Mutating a nanobody against a YchJ-like protein

The target is a YchJ-like middle NTF2-like domain-containing protein from Actinomycetes: MTVEEPATAEALMRSRFRAFRDGDAAWLLRTWHPTTAPESLDLTGGPDWRGLQIVDTEAGGPDDTTGIVEFRATYRQSDGGIGVQHERSRFVREDGRWFYVDGDVT

The starting binder is this nanobody: QWQLVESGGGLVQAGGSLRLSCTASGFTLTPYVMGWYRQTAGNEREWVAFINYRGRTLYADSVKGRFTISRDNAKNTVYLQMNSLKPEDTAVYYCAARDYDVYYKRHWGQGTPVTVSS

Modelled complex:
Amino acid sequence: MTVEEPATAEALMRSRFRAFRDGDAAWLLRTWHPTTAPESLDLTGGPDWRGLQIVDTEAGGPDDTTGIVEFRATYRQSDGGIGVQHERSRFVREDGRWFYVDGDVT
Amino acid sequence: QWQLVESGGGLVQAGGSLRLSCTASGFTLTPYVMGWYRQTAGNEREWVAFINYRGRTLYADSVKGRFTISRDNAKNTVYLQMNSLKPEDTAVYYCAARDYDVYYKRHWGQGTPVTVSS
Repeated sequence: MTVEEPATAEALMRSRFRAFRDGDAAWLLRTWHPTTAPESLDLTGGPDWRGLQIVDTEAGGPDDTTGIVEFRATYRQSDGGIGVQHERSRFVREDGRWFYVDGDVT
Repeated sequence: QWQLVESGGGLVQAGGSLRLSCTASGFTLTPYVMGWYRQTAGNEREWVAFINYRGRTLYADSVKGRFTISRDNAKNTVYLQMNSLKPEDTAVYYCAARDYDVYYKRHWGQGTPVTVSS
């Protein structure tokens, strides 16, 4: 509904993590760059996301047009263990809005 | 088995052009976002260009106006036309298909080296 536009790539990344956790596919698709976005997004069967740690950022500030956010996201596995996804995500700012473009998962 | 095979790399002088090709086998690339990435030694892979199923493109600032990504779905192939090449374009170029069935997974080609000499 009324959602403040994230001012930085990090703020956008944090909002997208919450959307993954909460199953908010609409927010994810809206904040995905139109060129790289999937046609549709089915979050059923996805990880049980638990926590997010921002490891580093490169640019992505209020005056930038590109940014990189490196993070670790933790999730509960089906056997009760904790998994970690380490990702270096890339963002661009267009028309005053930050968009997710792509990321490297390790 | 899903495969992406790049070709068209090589040695070229600054100011020259190369056309890279990436042909998919074992799957149809039509519904996927296809991309080109490049990597220099000791650095992370960086995206260069993307093209989606409707033909919309996105380019890294460093290549805008010089590189053009395109796709030919009938040939199951994506291309990168690289013009006005500079020595800083020297890298191994990788083709990738974005596979959202396995969240955030990409299917990579083997890479094709491009060397731009002055």

The site combines a target loop, Trp32 to Leu43, with strands bearing hydrophobic Val92, Val101 and Val105, acidic Glu87, Asp102 and Asp104, and basic Arg88 and Arg90. The nanobody's CDR1 meets the loop, its framework meets the strands, and CDR2 and CDR3 reach both. Numbering is sequential along each chain. All structures and outcomes here come from computation, and none from experiment. Each mutant is made from the running best, initially the starting design, and compared with it.

Problem 1. How does Asn52His/Tyr100Met/Tyr103Met, spanning CDR2 and CDR3, fare?

Solution. Computed binding goes down sharply. Binder Asn52 originally hydrogen-bonds to the backbone of target Pro34 and rests against Thr35, while binder Tyr100 lies on target Pro38. Histidine may fit this loop poorly, but the mutant has no reliable pose and no mutation is isolated.

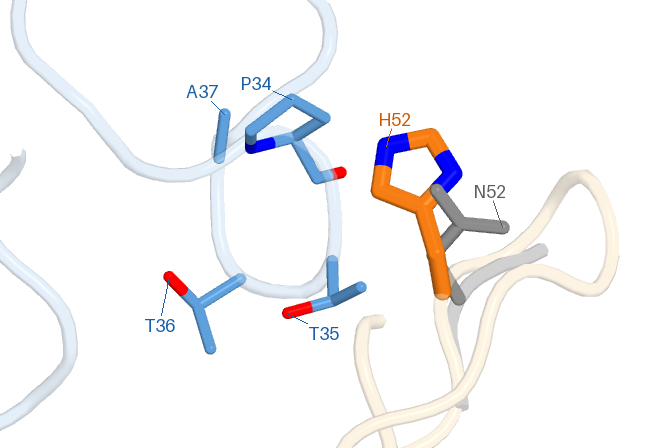
Asn52His beside target Pro34, Thr35, Thr36 and Ala37, with the old side chain gray, the new one orange and target residues blue. Throughout, dashed lines are the polar contacts of just the one model drawn; the text goes by what most predictions agree on, which may be fewer bonds.

Problem 2. What does Asn52Ser/Tyr53Gln/Tyr103Glu do in the same loops?

Solution. It is predicted to be very damaging. Beforehand, binder Tyr53 leans on target Glu39, and binder Tyr103 grazes target Phe20 and Trp49. Removing both rings while shortening Asn52 plausibly costs packing and a hydrogen bond, though the new placement is uncertain.

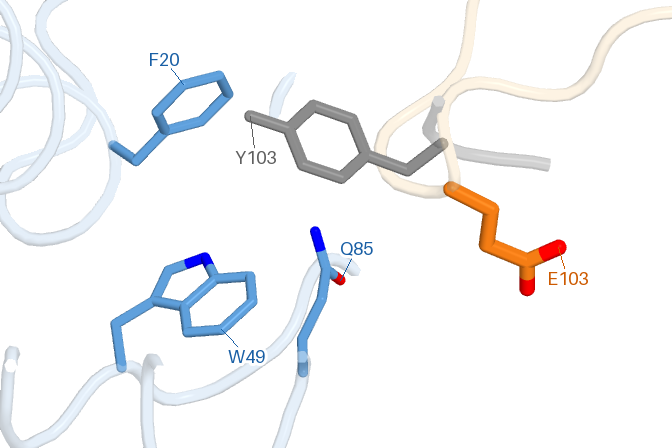
Tyr103Glu with target Phe20, Trp49 and Gln85.

Problem 3. Do the hydrophobic replacements Asn52Met/Arg98Leu/Tyr100Met help or hurt?

Solution. The mutant is far less likely to bind, by the model, and cannot be placed reliably. In the running best, binder Arg98 forms a salt bridge with target Asp102 and a hydrogen bond to the target Val101 backbone. Leucine's side chain can do neither, and methionine cannot donate Asn52's hydrogen bond; either loss could matter.

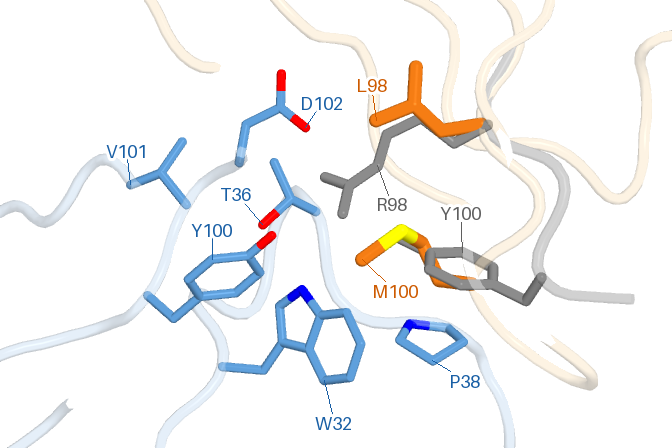
Tyr100Met and Arg98Leu laid onto the earlier pose, near target Pro38, Val101 and Asp102.

Problem 4. What follows from Val33Ile/Tyr104Phe, in CDR1 and CDR3?

Solution. It greatly underperforms in silico. Binder Val33 normally touches target Thr36, and binder Tyr104 sits against target Trp32, Glu87, Tyr100 and Val105. The tyrosine hydroxyl may matter in this partly polar patch, but the mutations come together and yield no dependable structure.

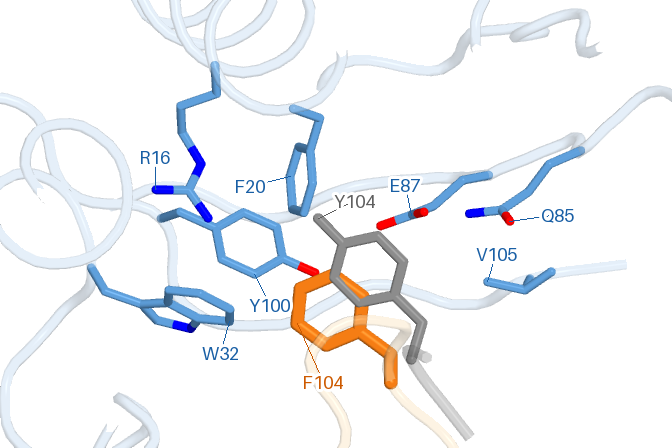
Tyr104Phe among target Trp32, Glu87, Tyr100 and Val105.

Problem 5. How does Arg56Leu/Leu58Arg/Tyr103Phe compare?

Solution. Computed binding drops steeply, leaving the pose unresolved. In the unchanged CDR2, Arg56 hydrogen-bonds to target Thr35, while binder Leu58 nestles against target His33, Thr35 and Val101. A long, charged arginine may suit that niche poorly, although the other mutations could contribute.

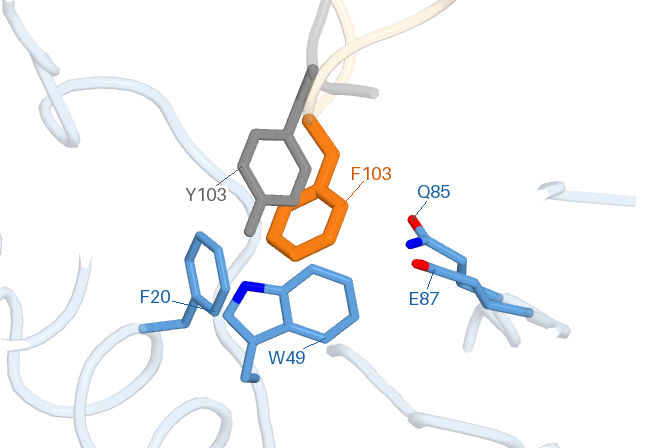
Tyr103Phe laid onto the earlier pose, with target Phe20, Trp49, Gln85 and Glu87.

Problem 6. What happens with Asp101Asn alone, in CDR3?

Solution. It is predicted to be severely damaging. Binder Asp101 has no lasting target contact and the mutant has no trustworthy pose, so contacts do not explain the result.

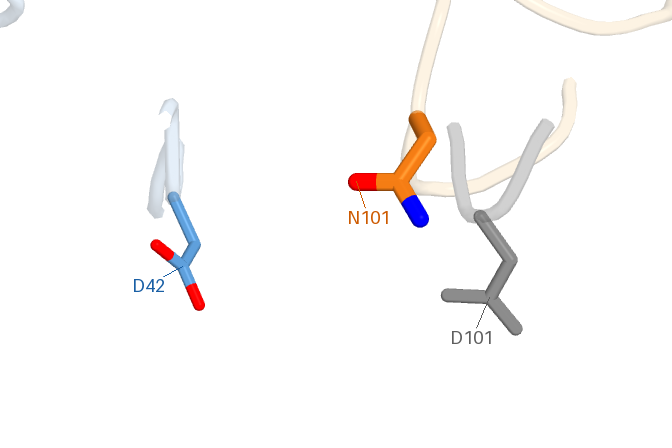
Asp101Asn laid onto the earlier pose, near target Asp42.

Problem 7. What is the effect of Leu58Thr/Tyr104Gln/Arg106Thr?

Solution. Binding becomes much less likely, by the model. Binder Arg106 starts with salt bridges to target Asp102 and Asp104, which threonine cannot form. Binder positions 58 and 104 also give up hydrophobic surface. With no settled pose, these costs cannot be separated.

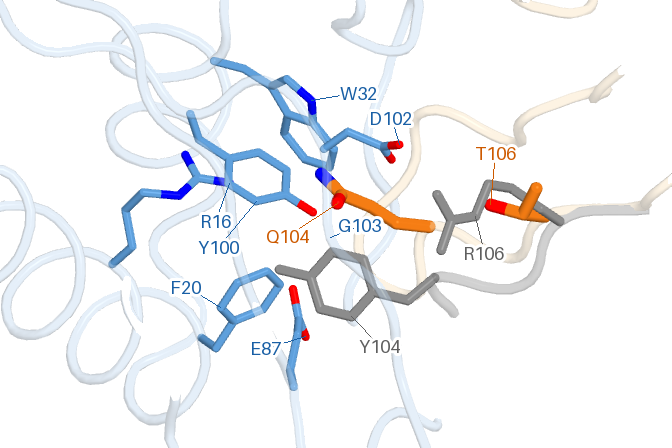
Tyr104Gln and Arg106Thr laid onto the earlier pose, near target Trp32, Glu87 and Asp102.

Problem 8. How does CDR2 respond to Phe50Ser/Ile51Thr?

Solution. The mutant underperforms badly in silico and finds no convincing placement. Binder Phe50 spans target Thr36, Val101 and Asp102, whereas binder Ile51 only brushes target Thr35. Losing the ring between loop and strand is a plausible cause, though Ile51 may support the nanobody's fold.

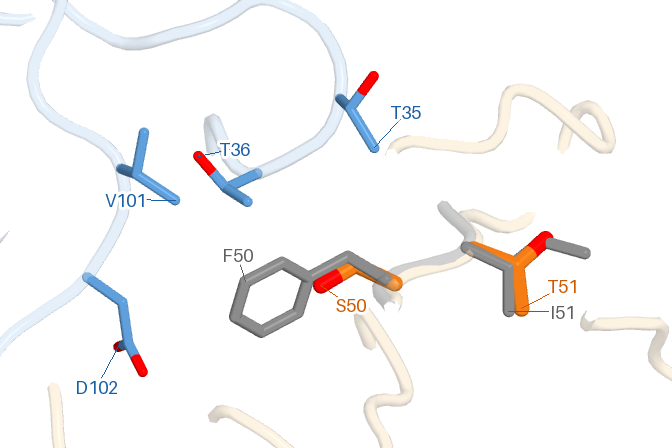
Phe50Ser/Ile51Thr laid onto the earlier pose, with target Thr35, Thr36, Val101 and Asp102.

Problem 9. What does Val102Ser do in CDR3?

Solution. Computed binding goes up greatly, and this becomes the running best. Neither side chain contacts the target steadily, but neighboring binder Tyr103 gains packing against target Trp32 and Leu41. The small, polar serine may let CDR3 settle differently.

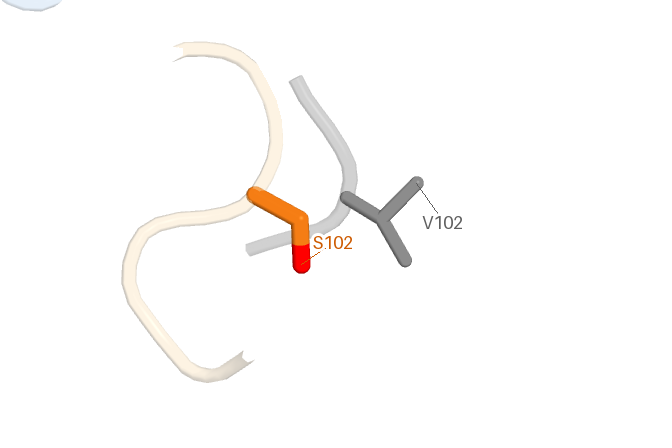
Val102Ser, with no target residue close enough to draw.

Problem 10. With Ser102 carried forward, how does Arg56Ser/Tyr104Asp fare?

Solution. It is predicted to be highly damaging, with no reliable pose. In the running best, binder Arg56 lies against target Pro34 and Thr35, and binder Tyr104 against target Gln85, Glu87 and Val105. Aspartate removes the ring and may repel Glu87, though its share is not isolated.

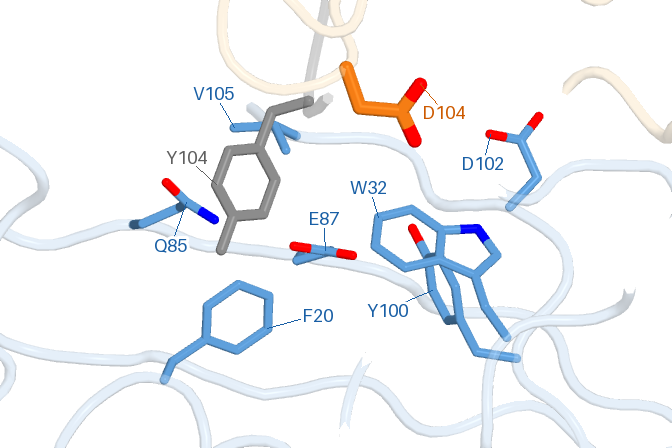
Tyr104Asp laid onto the earlier pose, near target Gln85, Glu87 and Val105.

Problem 11. What about Tyr104Glu alone?

Solution. Computed binding goes down. Glutamate keeps none of the tyrosine's steady contacts, and binder Tyr103 leaves target Leu41, although binder Arg98 gains packing on target Asp102. The patch around target Glu87 appears to prefer tyrosine to another acid.

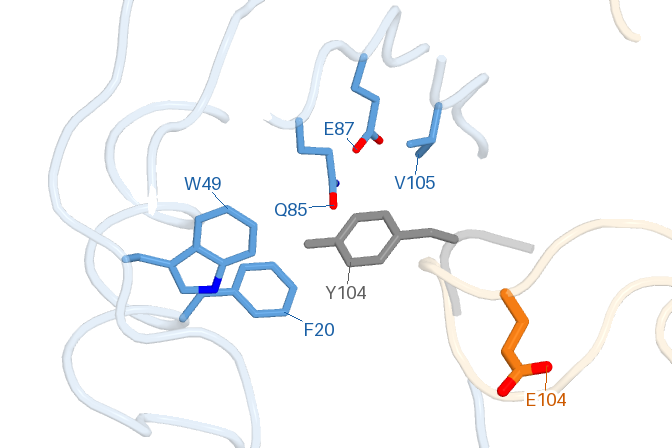
Tyr104Glu with target Gln85, Glu87 and Val105.

Problem 12. How does Arg106Ser, late in CDR3, compare?

Solution. It is predicted to be tolerated, with about equal binding, and is not carried forward. The salt bridges to target Asp102 and Asp104 vanish, as does binder Tyr103's contact with target Leu41. Removing a positive charge near target Arg90 may compensate, as may new packing of binder Tyr100 against target Trp32 and Pro38.

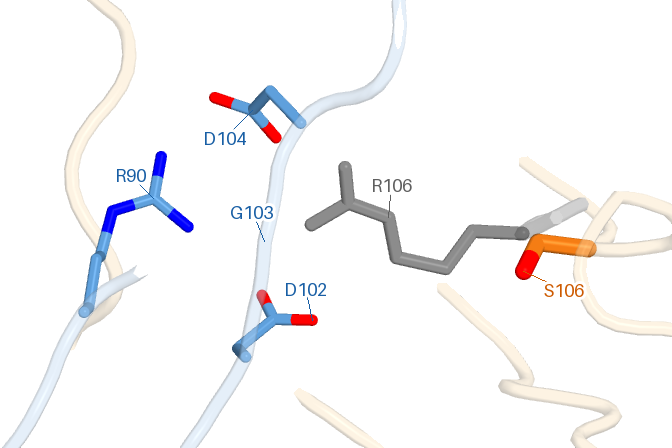
Arg106Ser with target Arg90, Asp102, Gly103 and Asp104.

Problem 13. Does Thr57Asp in CDR2 help or hurt?

Solution. The mutant is less likely to bind, by the model. Its backbone hydrogen bond to target Thr35 survives, but binder Arg56 loses its own bond to that threonine. The added carboxylate may divert the neighboring arginine.

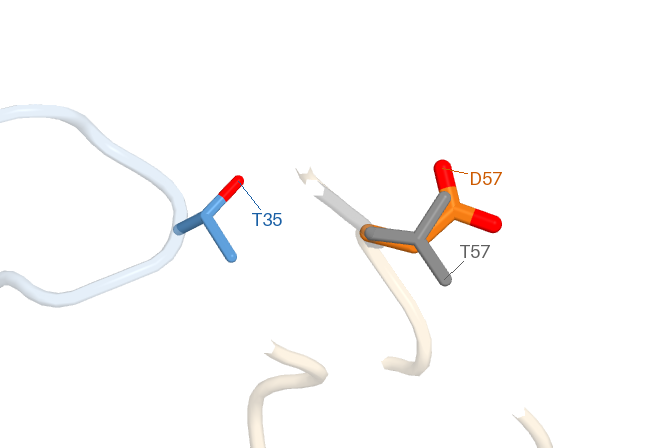
Thr57Asp beside target Thr35.

Problem 14. What does adding a hydroxyl through Phe50Tyr do?

Solution. Computed binding falls sharply, and the pose becomes uncertain. Phenylalanine's seat against target Thr36, Val101 and Asp102 probably lacks the room or a well-placed partner for a buried hydroxyl.

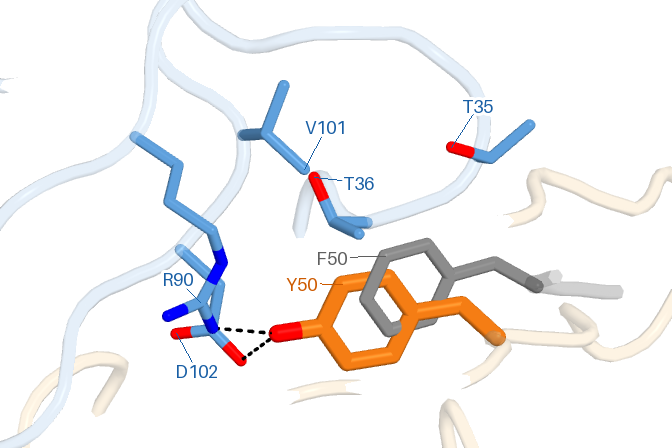
Phe50Tyr among target Thr36, Arg90, Val101 and Asp102.

Problem 15. What follows from Arg56Ser/Tyr100Lys?

Solution. It outperforms the running best in silico and replaces it. Binder Ser56 gives up arginine's packing but still hydrogen-bonds to target Thr35. Binder Asn52 gains a bond to that threonine's backbone, while binder Thr57 loses its bond to it. Binder Lys100 makes no steady contact, where tyrosine only skimmed target Pro38 and Glu39. Neither mutation can be credited alone.

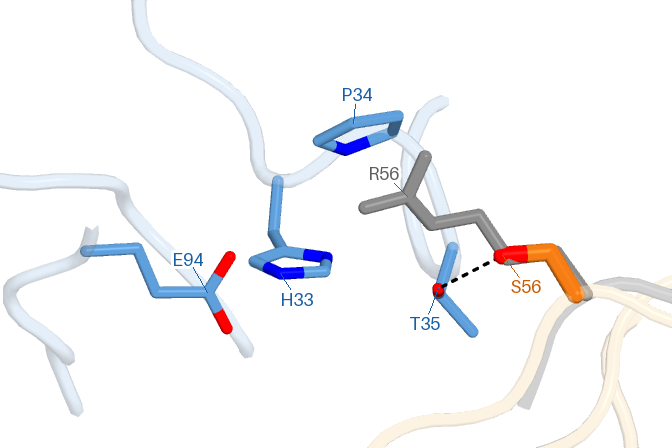
Arg56Ser with target His33, Pro34, Thr35 and Glu94.

Problem 16. With Ser56 and Lys100 also retained, how does Phe50Leu/Tyr53Phe/Arg98Gly fare?

Solution. It greatly underperforms in silico. Binder Leu50 only grazes the target, and binder Phe53 scarcely reaches target Glu39. Glycine loses the hydrogen bond that binder Arg98 now makes to the target Thr36 backbone, and binder Asn52 loses its bond to target Thr35. Together, the mutations seem to loosen the hold on the loop.

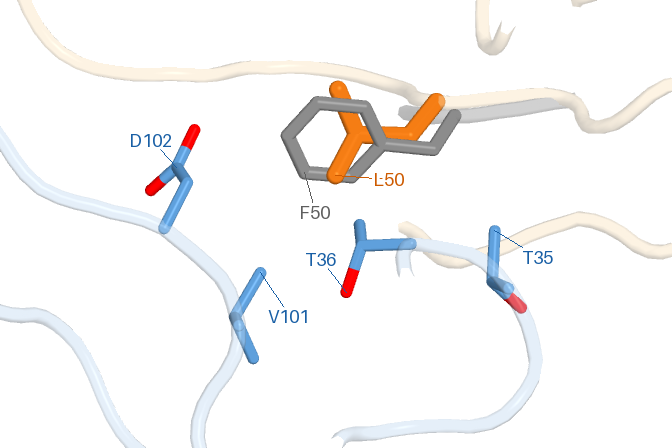
Phe50Leu with target Thr35, Thr36, Val101 and Asp102.

Problem 17. What is the effect of Val33Ile/Asp101Asn/Tyr103Arg?

Solution. It is predicted to be advantageous and becomes the running best. Binder Ile33 still touches target Thr36, binder Asn101 hydrogen-bonds to target Ser40, and binder Arg103 keeps target Trp32 and Leu41 while losing Phe20. Binder Lys100 takes over from Tyr53 against target Glu39, adding a backbone hydrogen bond, and binder Thr57 regains its bond to target Thr35. Asp101Asn alone lowers computed binding in the starting design, so its effect probably depends on the surrounding sequence.

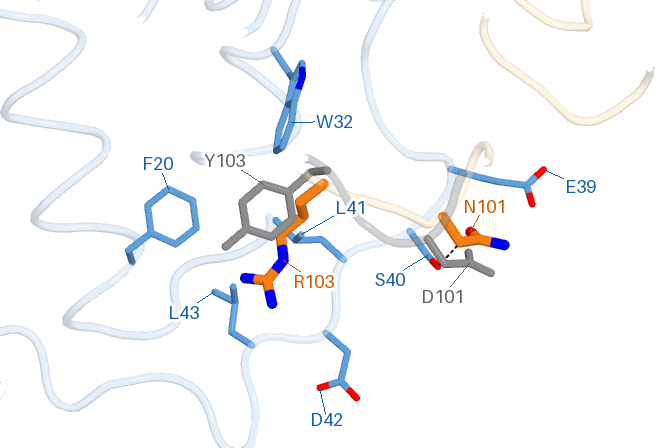
Tyr103Arg and Asp101Asn with target Trp32, Glu39, Ser40 and Leu41.

The overall best, Val33Ile/Arg56Ser/Tyr100Lys/Asp101Asn/Val102Ser/Tyr103Arg, far outperforms the start in silico: QWQLVESGGGLVQAGGSLRLSCTASGFTLTPYIMGWYRQTAGNEREWVAFINYRGSTLYADSVKGRFTISRDNAKNTVYLQMNSLKPEDTAVYYCAARDKNSRYKRHWGQGTPVTVSS

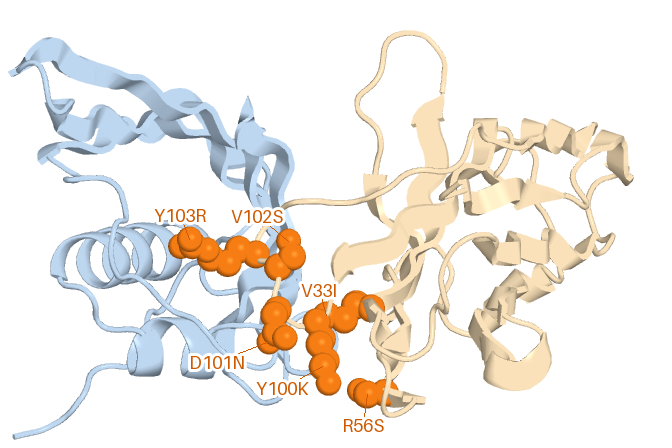
The final complex, with the target pale blue, the binder pale orange and mutated side chains as orange spheres.

The predictions favor a binder that joins the target's loop to its strands. Binder Phe50 and Leu58 supply hydrophobic packing around target Val101, while small, polar Asn52, Ser56 and Thr57 hydrogen-bond around target Thr35, and binder Arg98 reaches the target Thr36 backbone. The framework, never mutated here, contributes Trp47 against the strands and Tyr37 bonded to target Asp102.

In CDR3, the predictions favor serine at 102, the one gain traced to a single mutation, and tyrosine at 104 against target Glu87 and Val105. As a combination, they also favor Lys100 forming a salt bridge with target Glu39, Asn101 facing target Ser40, and a long side chain at 103 along target Trp32 and Leu41. Binder Arg106's salt bridges appear dispensable. The predictions argue against acids at binder positions 57 and 104 and tyrosine at 50, and, on evidence from combined mutations only, against shrinking Phe50 or replacing Asn52, Leu58 or Arg98.